The target was a STAS/SEC14 domain-containing protein from Planococcus.

Target sequence: MLSIVPSKDIETIAIEVEGRASKADIEKLDHVIRDKVSEKGHFNMYAIIYKVEDSTLFDAADSAVIDRHSWSQARKFAVISERDWTSAASGWQGFADGLETRHFNLDEMNDAWEWMQE

Starting minibinder sequence: PTLLEEALELLDELRKSPDDEGFNKFLDDLKSLLKNKGGLSDEEIQMFVDYFKDIFEYYKENGRNPEIAERFFEIARRIFELQFGGPEYQQ

Modelled complex:
């Protein structure tokens, strides 16, 4: 399951991922990313990740039809999870080299949010 | 009560009865709260509705596992705190 989390920050796309993300989930996320980049030129990602096998999110993204230009406009990527997923996120070839990634524990959601606002 | 306090009360009521009827009541009450007290647009409200529907379907698909439910209630509480814990909603 990948779901879009409501966010009051106009530049931030928030998601929650548990288990496995589907191709349809990634296409839904792609639509949100396209709209944000069209409106603001860039975006930040706030991802709550729980019980996901390594790289399954990015495997689904590779199988979906996505706008790679829009995804490359990510500037900050906060990963809120038990395991550190930042290496997988920063290594995915769809993201730009300047992407800042940072890991937060599940009890640090407010700290992650504050970092997004810096 | 603040918007945040009322939203958290809706979560507490859902926690007592996390069945289909309890969830439908939660959604109806949440939409009314966000519109009438929160002043949120229909689009903003629909983002909350879609999020909670995704969570509840996942919970049902995984055998209504109590550990999944408790995790979702904790995350939902923190989402409400992030969304409605600011000064613009403290009055």
């Amino acid at each position: 399951m990948l779901s879009i989390v409501p966010s009051k920050d106009i530049e931030t796309i928030a998601i929650e991922v548990e288990g496995r993300a589907s191709k349809a989930d990634i296409e839904k996320l792609d639509h949100v990313i396209r709209d944000k980049v069209s409106e603001k030129g860039h975006f930040n990602m706030y991802a709550i990740i729980y019980k996901v096998e390594d790289s399954t999110l990015f495997d689904a993204a590779d199988s979906a039809v996505i706008d790679r230009h829009s995804w490359s406009q990510a500037r900050k990527f906060a990963v809120i999870s038990e395991r550190d997923w930042t290496s997988a996120a920063s290594g995915w070839q769809g993201f730009a080299d300047g992407l800042e990634t940072r890991h937060f524990n599940l009890d640090e959601m407010n700290d992650a949010w504050e970092w997004m606002q810096e | 009560p603040t918007l945040l306090e009322e939203a958290l009360e809706l979560l507490d009521e859902l926690r007592k009865s996390p069945d289909d009827e309890g969830f439908n009541k939660f959604l109806d009450d949440l939409k009314s709260l966000l519109k009438n007290k929160g002043g949120l647009s229909d689009e903003e409200i629909q983002m909350f509705v879609d999020y909670f529907k995704d969570i509840f379907e996942y919970y049902k698909e995984n055998g209504r596992n109590p550990e999944i439910a408790e995790r979702f209630f904790e995350i939902a509480r923190r989402i409400f705190e992030l969304q409605f814990g600011g000064p613009e909603y403290q009055q």

All structures and binding effects described here were predicted by computation, not measured at the bench.

Round 1 edited the binder with Tyr51→Phe/Ile68→Leu. Predicted consequence: greatly weakened binding. From helix 3, Tyr51 had hydrogen-bonded to target Glu16 and rested against target Val5 and Pro6. Phe kept the nonpolar contacts but, lacking a hydroxyl, lost Glu16, which binder Tyr59 picked up. Position 68 only grazed the target either way, making Tyr51's hydroxyl the likelier loss. The starting design remained the running best.

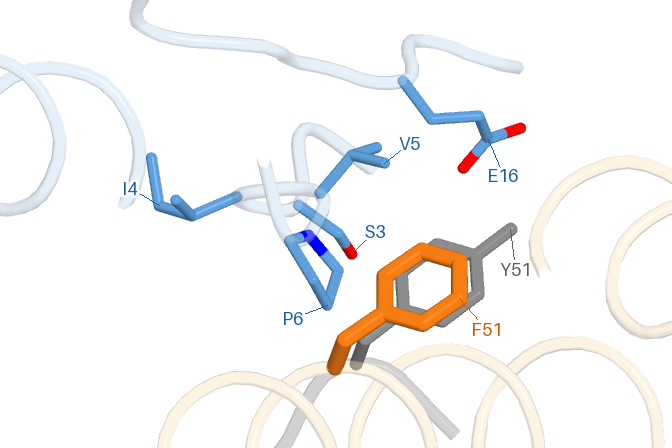
Tyr51→Phe near target Val5, Pro6 and Glu16, with the old side chain gray, the new one orange and target residues blue. Each close-up shows one of several predicted models, with close polar atoms joined by dashes; the discussion ignores those that don't recur across predictions.

In round 2, the modeled complex suggested that Asp54→Glu/Arg78→Met greatly loosened binding versus the running best. Asp54, in helix 3, had hydrogen-bonded to target Ser3 and formed a salt bridge with target Lys28, while Arg78, in helix 4, had lain against target Met109. The variant could not be placed reliably, leaving the cause open.

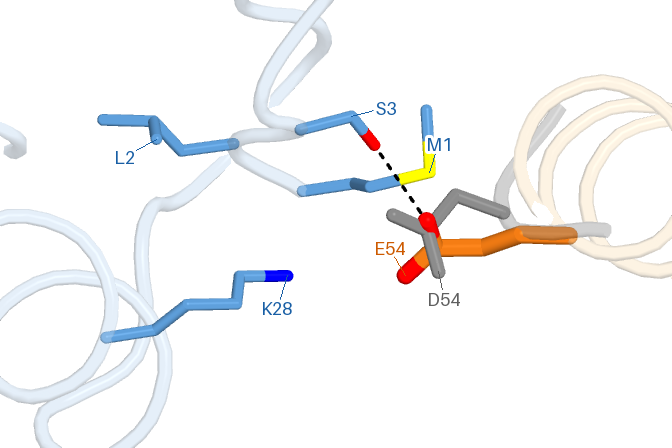
Asp54→Glu with target Ser3 and Lys28.

In round 3, the Asp54→Glu/Glu88→Ala variant was predicted to associate far less readily than the running best. Glu54 kept both partners, but the longer acid came close to target Asp25, a possible source of repulsion. Ala88 gave up a faint loop contact with target Lys8.

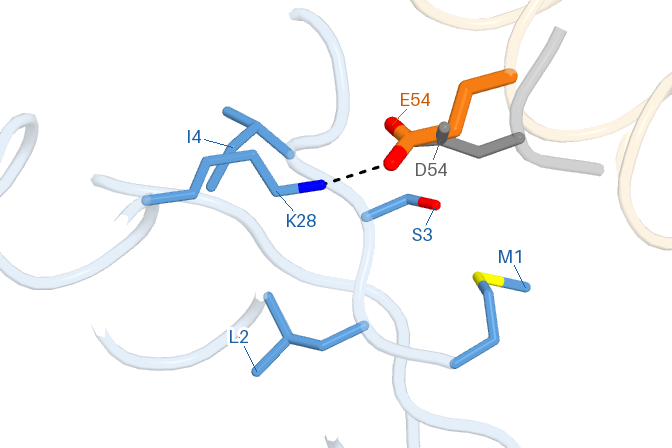
Asp54→Glu beside target Ser3, Ile4 and Lys28.

Round 4 tried Arg71→Gln/Gln83→Arg, both in helix 4. Predicted consequence: weakened binding. Neutral Gln71 still touched target Tyr50 but lost the salt bridge to target Glu18. Arg83 lay against target Lys8 without Gln83's hydrogen bonds to the backbone of target Pro6 and Lys8. Either polar loss could have been responsible.

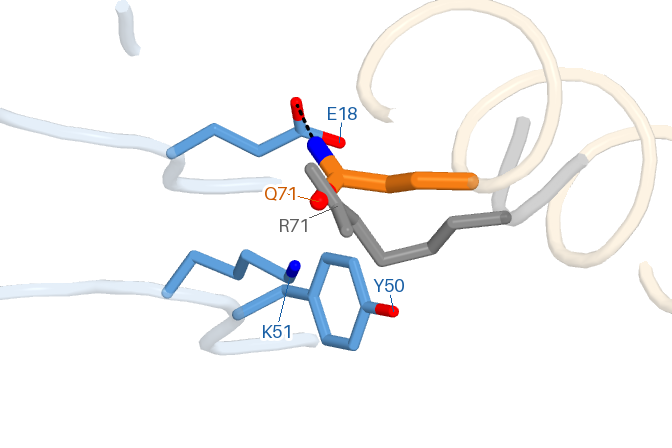
Arg71→Gln with target Glu18, Tyr50 and Lys51.

Round 5's model suggested that Asp50→Thr/Arg78→Ile bound far more loosely than the running best. Asp50 had only brushed target Ser3, whereas Arg78 had made firmer contact with target Met109. No dependable binding arrangement emerged, so the contacts could not explain the decline.

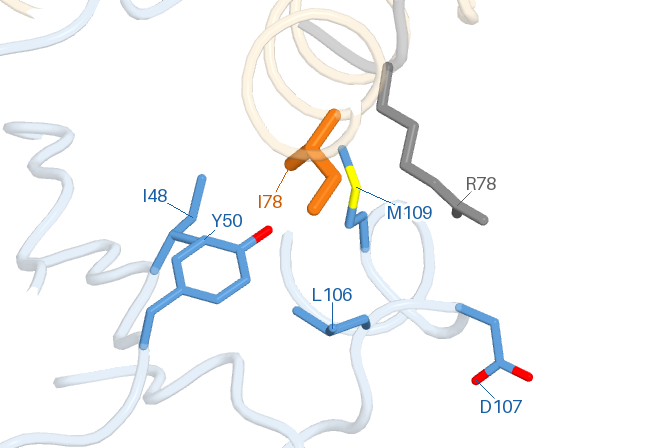
Arg78→Ile near target Leu106, Asp107 and Met109.

In round 6, the Asn65→Asp/Leu82→Ile variant was expected to associate more readily than the running best. Loop position 65 had no lasting target contact before or after. In helix 4, Ile82 kept Leu's backbone hydrogen bond to target Lys8 and its contact with target Trp113, and also reached target Met109. Its branching may have fitted this hydrophobic patch better, though the edits were not separated. Both were carried into the new running best.

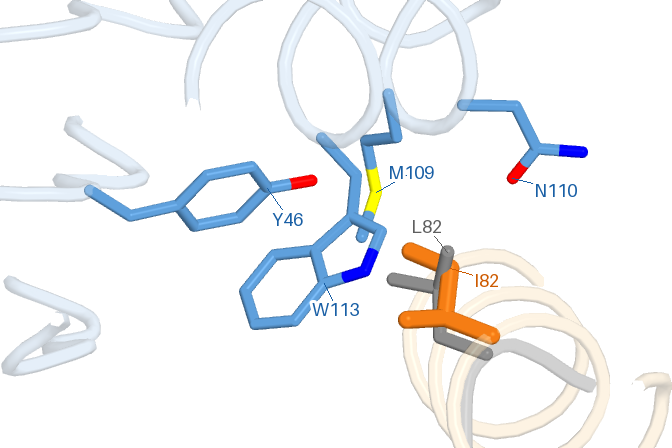
Leu82→Ile with target Met109, Asn110 and Trp113.

Round 7 tried Phe48→Leu/Tyr58→Phe, both in helix 3. Predicted consequence: greatly weakened binding. Phe48 had covered target Pro6, and Tyr58 had touched target Met1 and Glu18. The edits removed an aromatic ring and a hydroxyl, but the modeled placement was too uncertain to show which mattered.

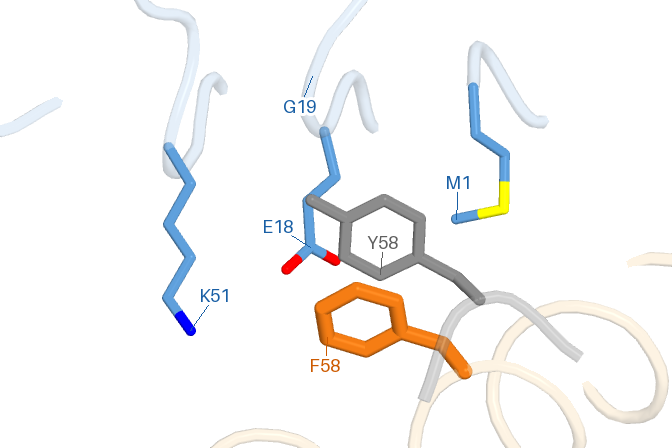
Tyr58→Phe with target Met1 and Glu18.

In round 8, the modeled complex suggested that Phe48→Trp/Phe80→Met tightened binding versus the running best. Trp48 still met target Pro6, and its broader ring plausibly offered the proline a better surface. Position 80 stayed off the interface, though an indirect effect was possible. Binder Ile79 gained contact with target Ile48, while binder Gln83 lost its hydrogen bond to target Pro6. This variant became the running best, keeping both edits.

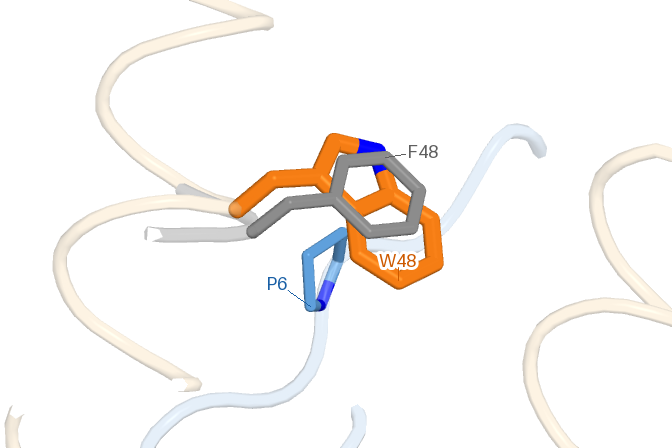
Phe48→Trp beside target Pro6.

In round 9, the Tyr58→Leu/Ile75→Lys variant was predicted to associate far less readily than the running best. Leu58 retained target Met1 but lost Glu18. In helix 4, Lys75 formed a salt bridge with that glutamate but abandoned Ile75's nonpolar contact with target Ile48. The binder shifted, and its Tyr51 let go of target Glu16, so the new charge pair apparently did not offset the disruption.

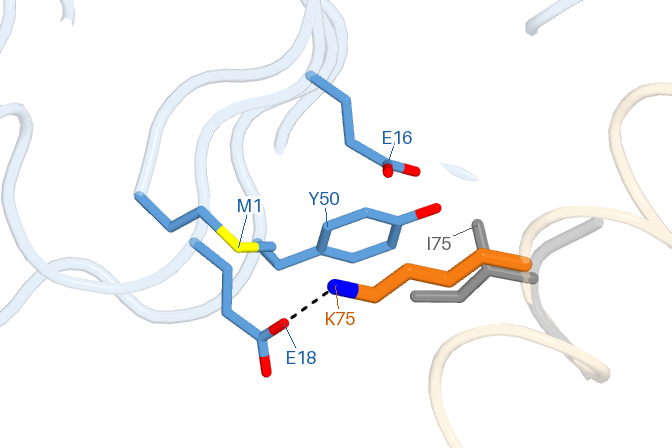
Ile75→Lys with target Glu16, Glu18 and Tyr50, the old binder overlaid on the new pose.

Round 10 tried Trp48→Pro/Phe72→Val. Predicted consequence: greatly weakened binding, with no trustworthy placement. Proline removed the ring facing target Pro6 and, lacking a backbone NH, may have distorted helix 3. Phe72, in helix 4, had by then ceased to touch the target consistently.

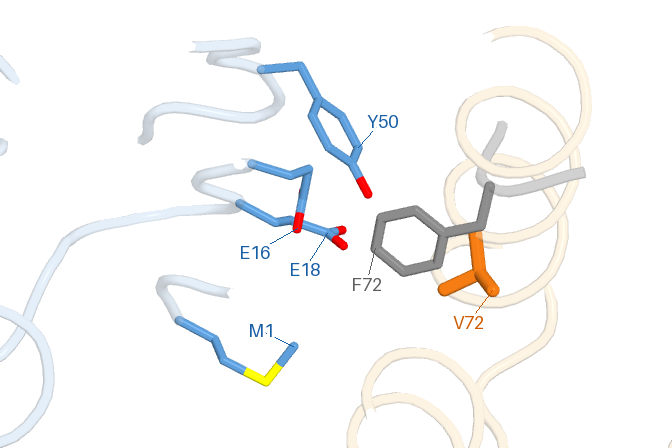
Phe72→Val near target Met1, Glu16 and Glu18.

Round 11's model suggested that Phe72→Tyr/Gly86→Asp bound far more loosely than the running best. Tyr72 gained contact with target Met1 and Glu16 and hydrogen-bonded to target Glu18. Asp86 formed a salt bridge with target Lys8, while binder Glu88 lost its own. These contacts did not explain the drop, though the loop may have needed glycine's flexibility.

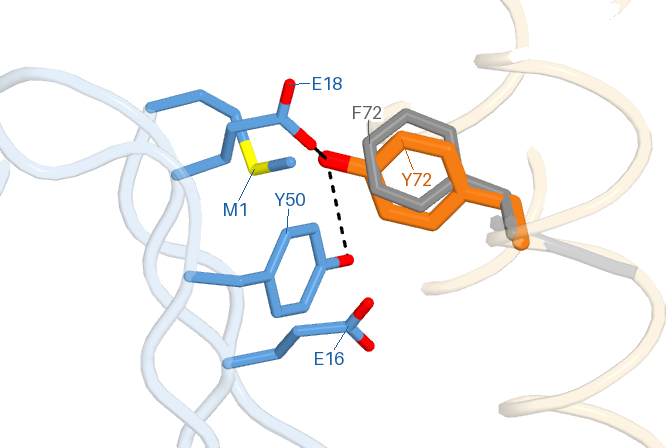
Phe72→Tyr with target Met1, Glu16 and Glu18.

In round 12, the Asp50→Leu/Gln83→His variant was expected to associate less readily than the running best. Position 50 still only skimmed target Ser3. His83 lay along target Pro6, Ser7 and Lys8, hydrogen-bonding to the backbone of Pro6 instead of Lys8, and binder Glu88 lost its salt bridge. Flexible Gln may have suited this loop better than a rigid ring.

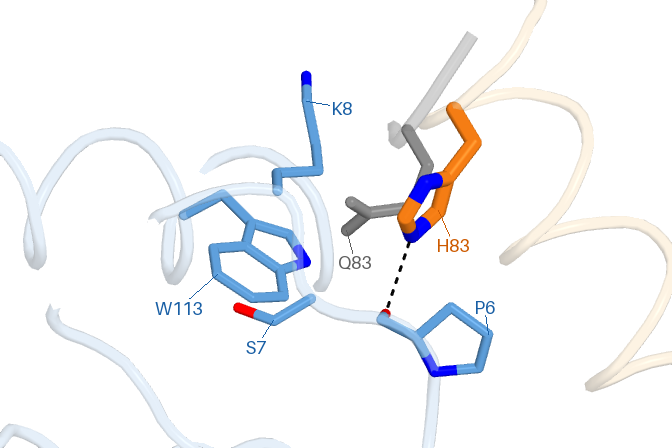
Gln83→His with target Pro6, Ser7 and Lys8.

Round 13 tried Tyr58→Lys/Arg78→Met. Predicted consequence: greatly weakened binding. Lys58 kept target Met1 but left Glu18, forming hydrogen bonds to target Ser3 and the Leu2 backbone and a salt bridge with target Asp25. Met78 preserved the contact with target Met109. The new polar bonds seemingly could not make up for losing Tyr58, Arg78 or both.

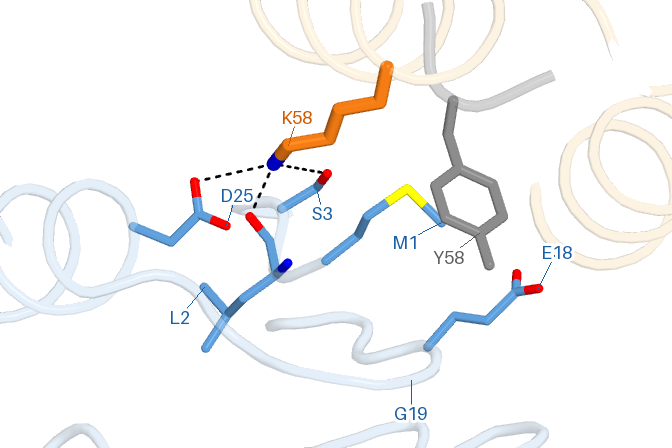
Tyr58→Lys with target Met1, Leu2, Ser3, Glu18 and Asp25.

In round 14, the modeled complex suggested that Trp48→Phe/Ile82→Leu greatly loosened binding versus the running best. Phe48 still touched target Pro6, but Leu82 lost target Met109 and the backbone hydrogen bond to target Lys8. Because binder Asp65 and Met80 remained, this reversal pointed to Trp48, Ile82 or both as contributors to the earlier gains.

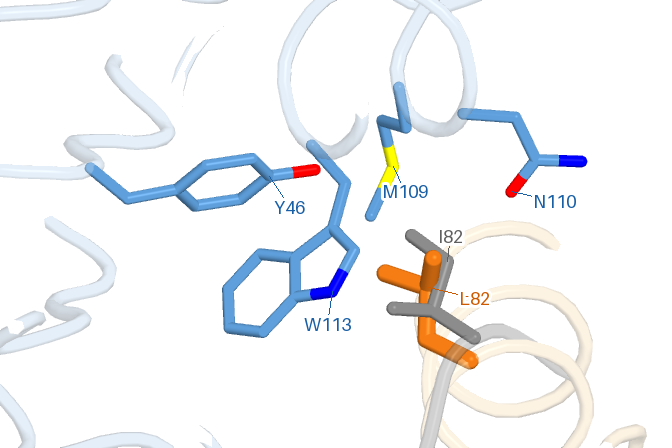
Ile82→Leu with target Met109, Asn110 and Trp113.

In round 15, the Arg71→Asn/Arg78→Phe variant was predicted to associate less readily than the running best. Phe78 stayed against target Met109. Asn71 kept target Tyr50 and removed a like-charge approach to target Lys51, which paired with binder Glu67. As in round 4, however, the salt bridge to target Glu18 vanished, suggesting that a positive charge was useful at 71.

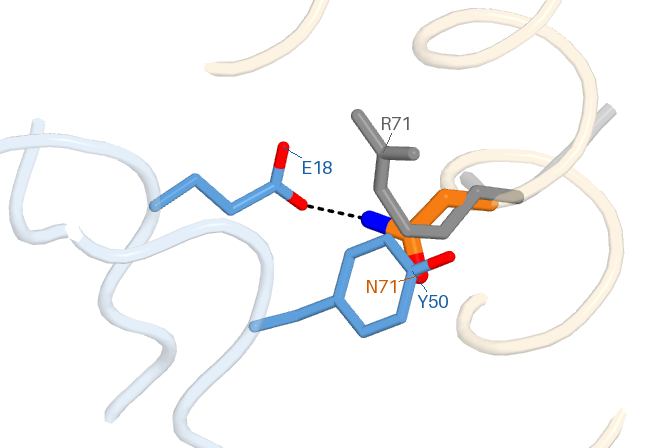
Arg71→Asn with target Glu18 and Tyr50.

Round 16 tried Met47→Gly/Tyr58→His. Predicted consequence: greatly weakened binding. His58 retained target Met1 and Glu18 and added a hydrogen bond to the latter. Gly47 lost nearly all of methionine's contact with target Pro6 and may have destabilized helix 3, although the smaller ring at 58 could also have contributed.

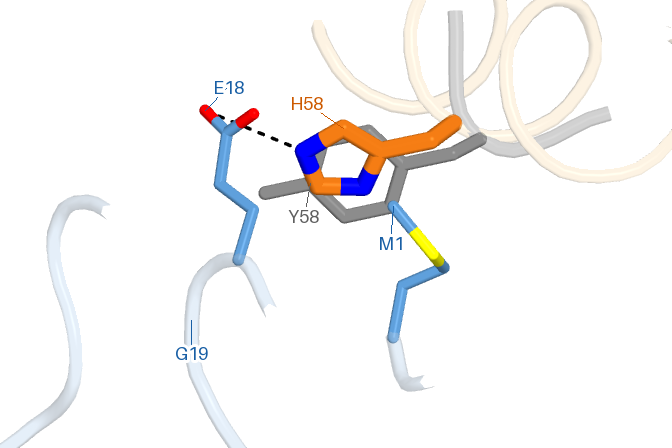
Tyr58→His with target Met1, Glu18 and Gly19.

Round 17's model suggested that Phe72→Gln/Ile75→Ala left binding about unchanged versus the running best. Gln72 made only glancing contact with target Glu18, and Ala75 exchanged target Glu16 and Ile48 for Tyr50. Isoleucine's bulk therefore appeared dispensable, at least alongside Gln72. Neither edit was kept.

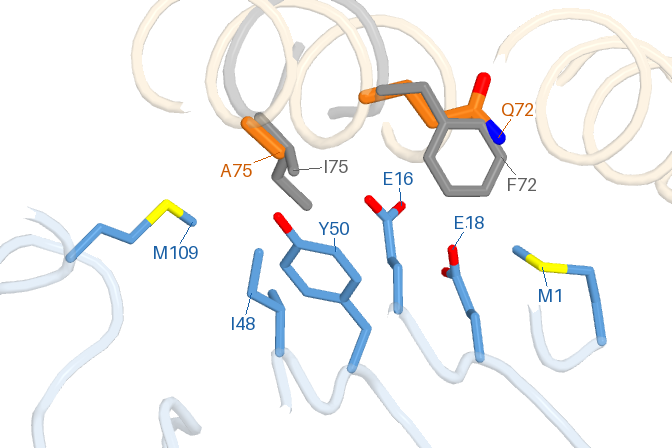
Ile75→Ala/Phe72→Gln with target Glu16, Glu18, Ile48 and Tyr50.

The best design overall came from round 8 and carried Phe48→Trp/Asn65→Asp/Phe80→Met/Leu82→Ile. It was predicted to bind far better than the starting design, with a confidently modeled interface.

Final sequence: PTLLEEALELLDELRKSPDDEGFNKFLDDLKSLLKNKGGLSDEEIQMWVDYFKDIFEYYKENGRDPEIAERFFEIARRIMEIQFGGPEYQQ

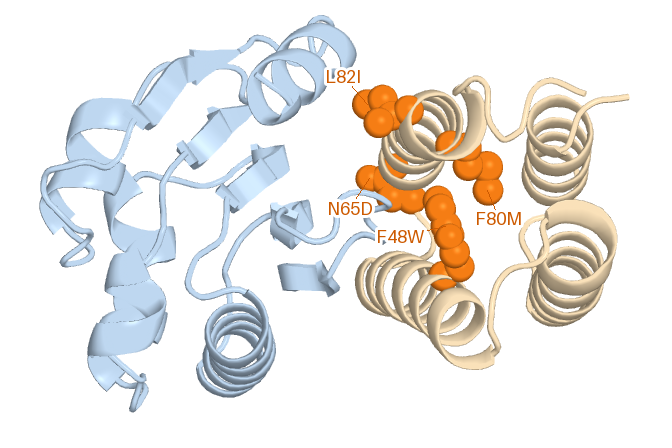
The final complex, with the target pale blue, the binder pale orange and side chains differing from the start as orange spheres.

The predictions favored an interface carried by binder helices 3 and 4, although paired edits left each preference an inference. Nonpolar target surfaces suited Met47 and a large aromatic, Trp48, against target Pro6, Ile79 against target Val5 and Ile48, and branched Ile82 against target Met109 and Trp113. The favored polar contacts were Tyr51's hydroxyl with target Glu16, the short acid Asp54 with target Ser3 and Lys28, positive Arg71 with target Glu18, and Gln83's amide and Glu88's acid with target Lys8.

Every variant replacing binder Tyr58, beside target Met1 and Glu18, or Arg78, beside target Met109, had weaker predicted binding, while position 75 tolerated a small side chain. The models argued against glycine or proline in helix 3, a longer acid at 54, lysine at 75, and trading established contacts for extra hydrogen bonds or salt bridges.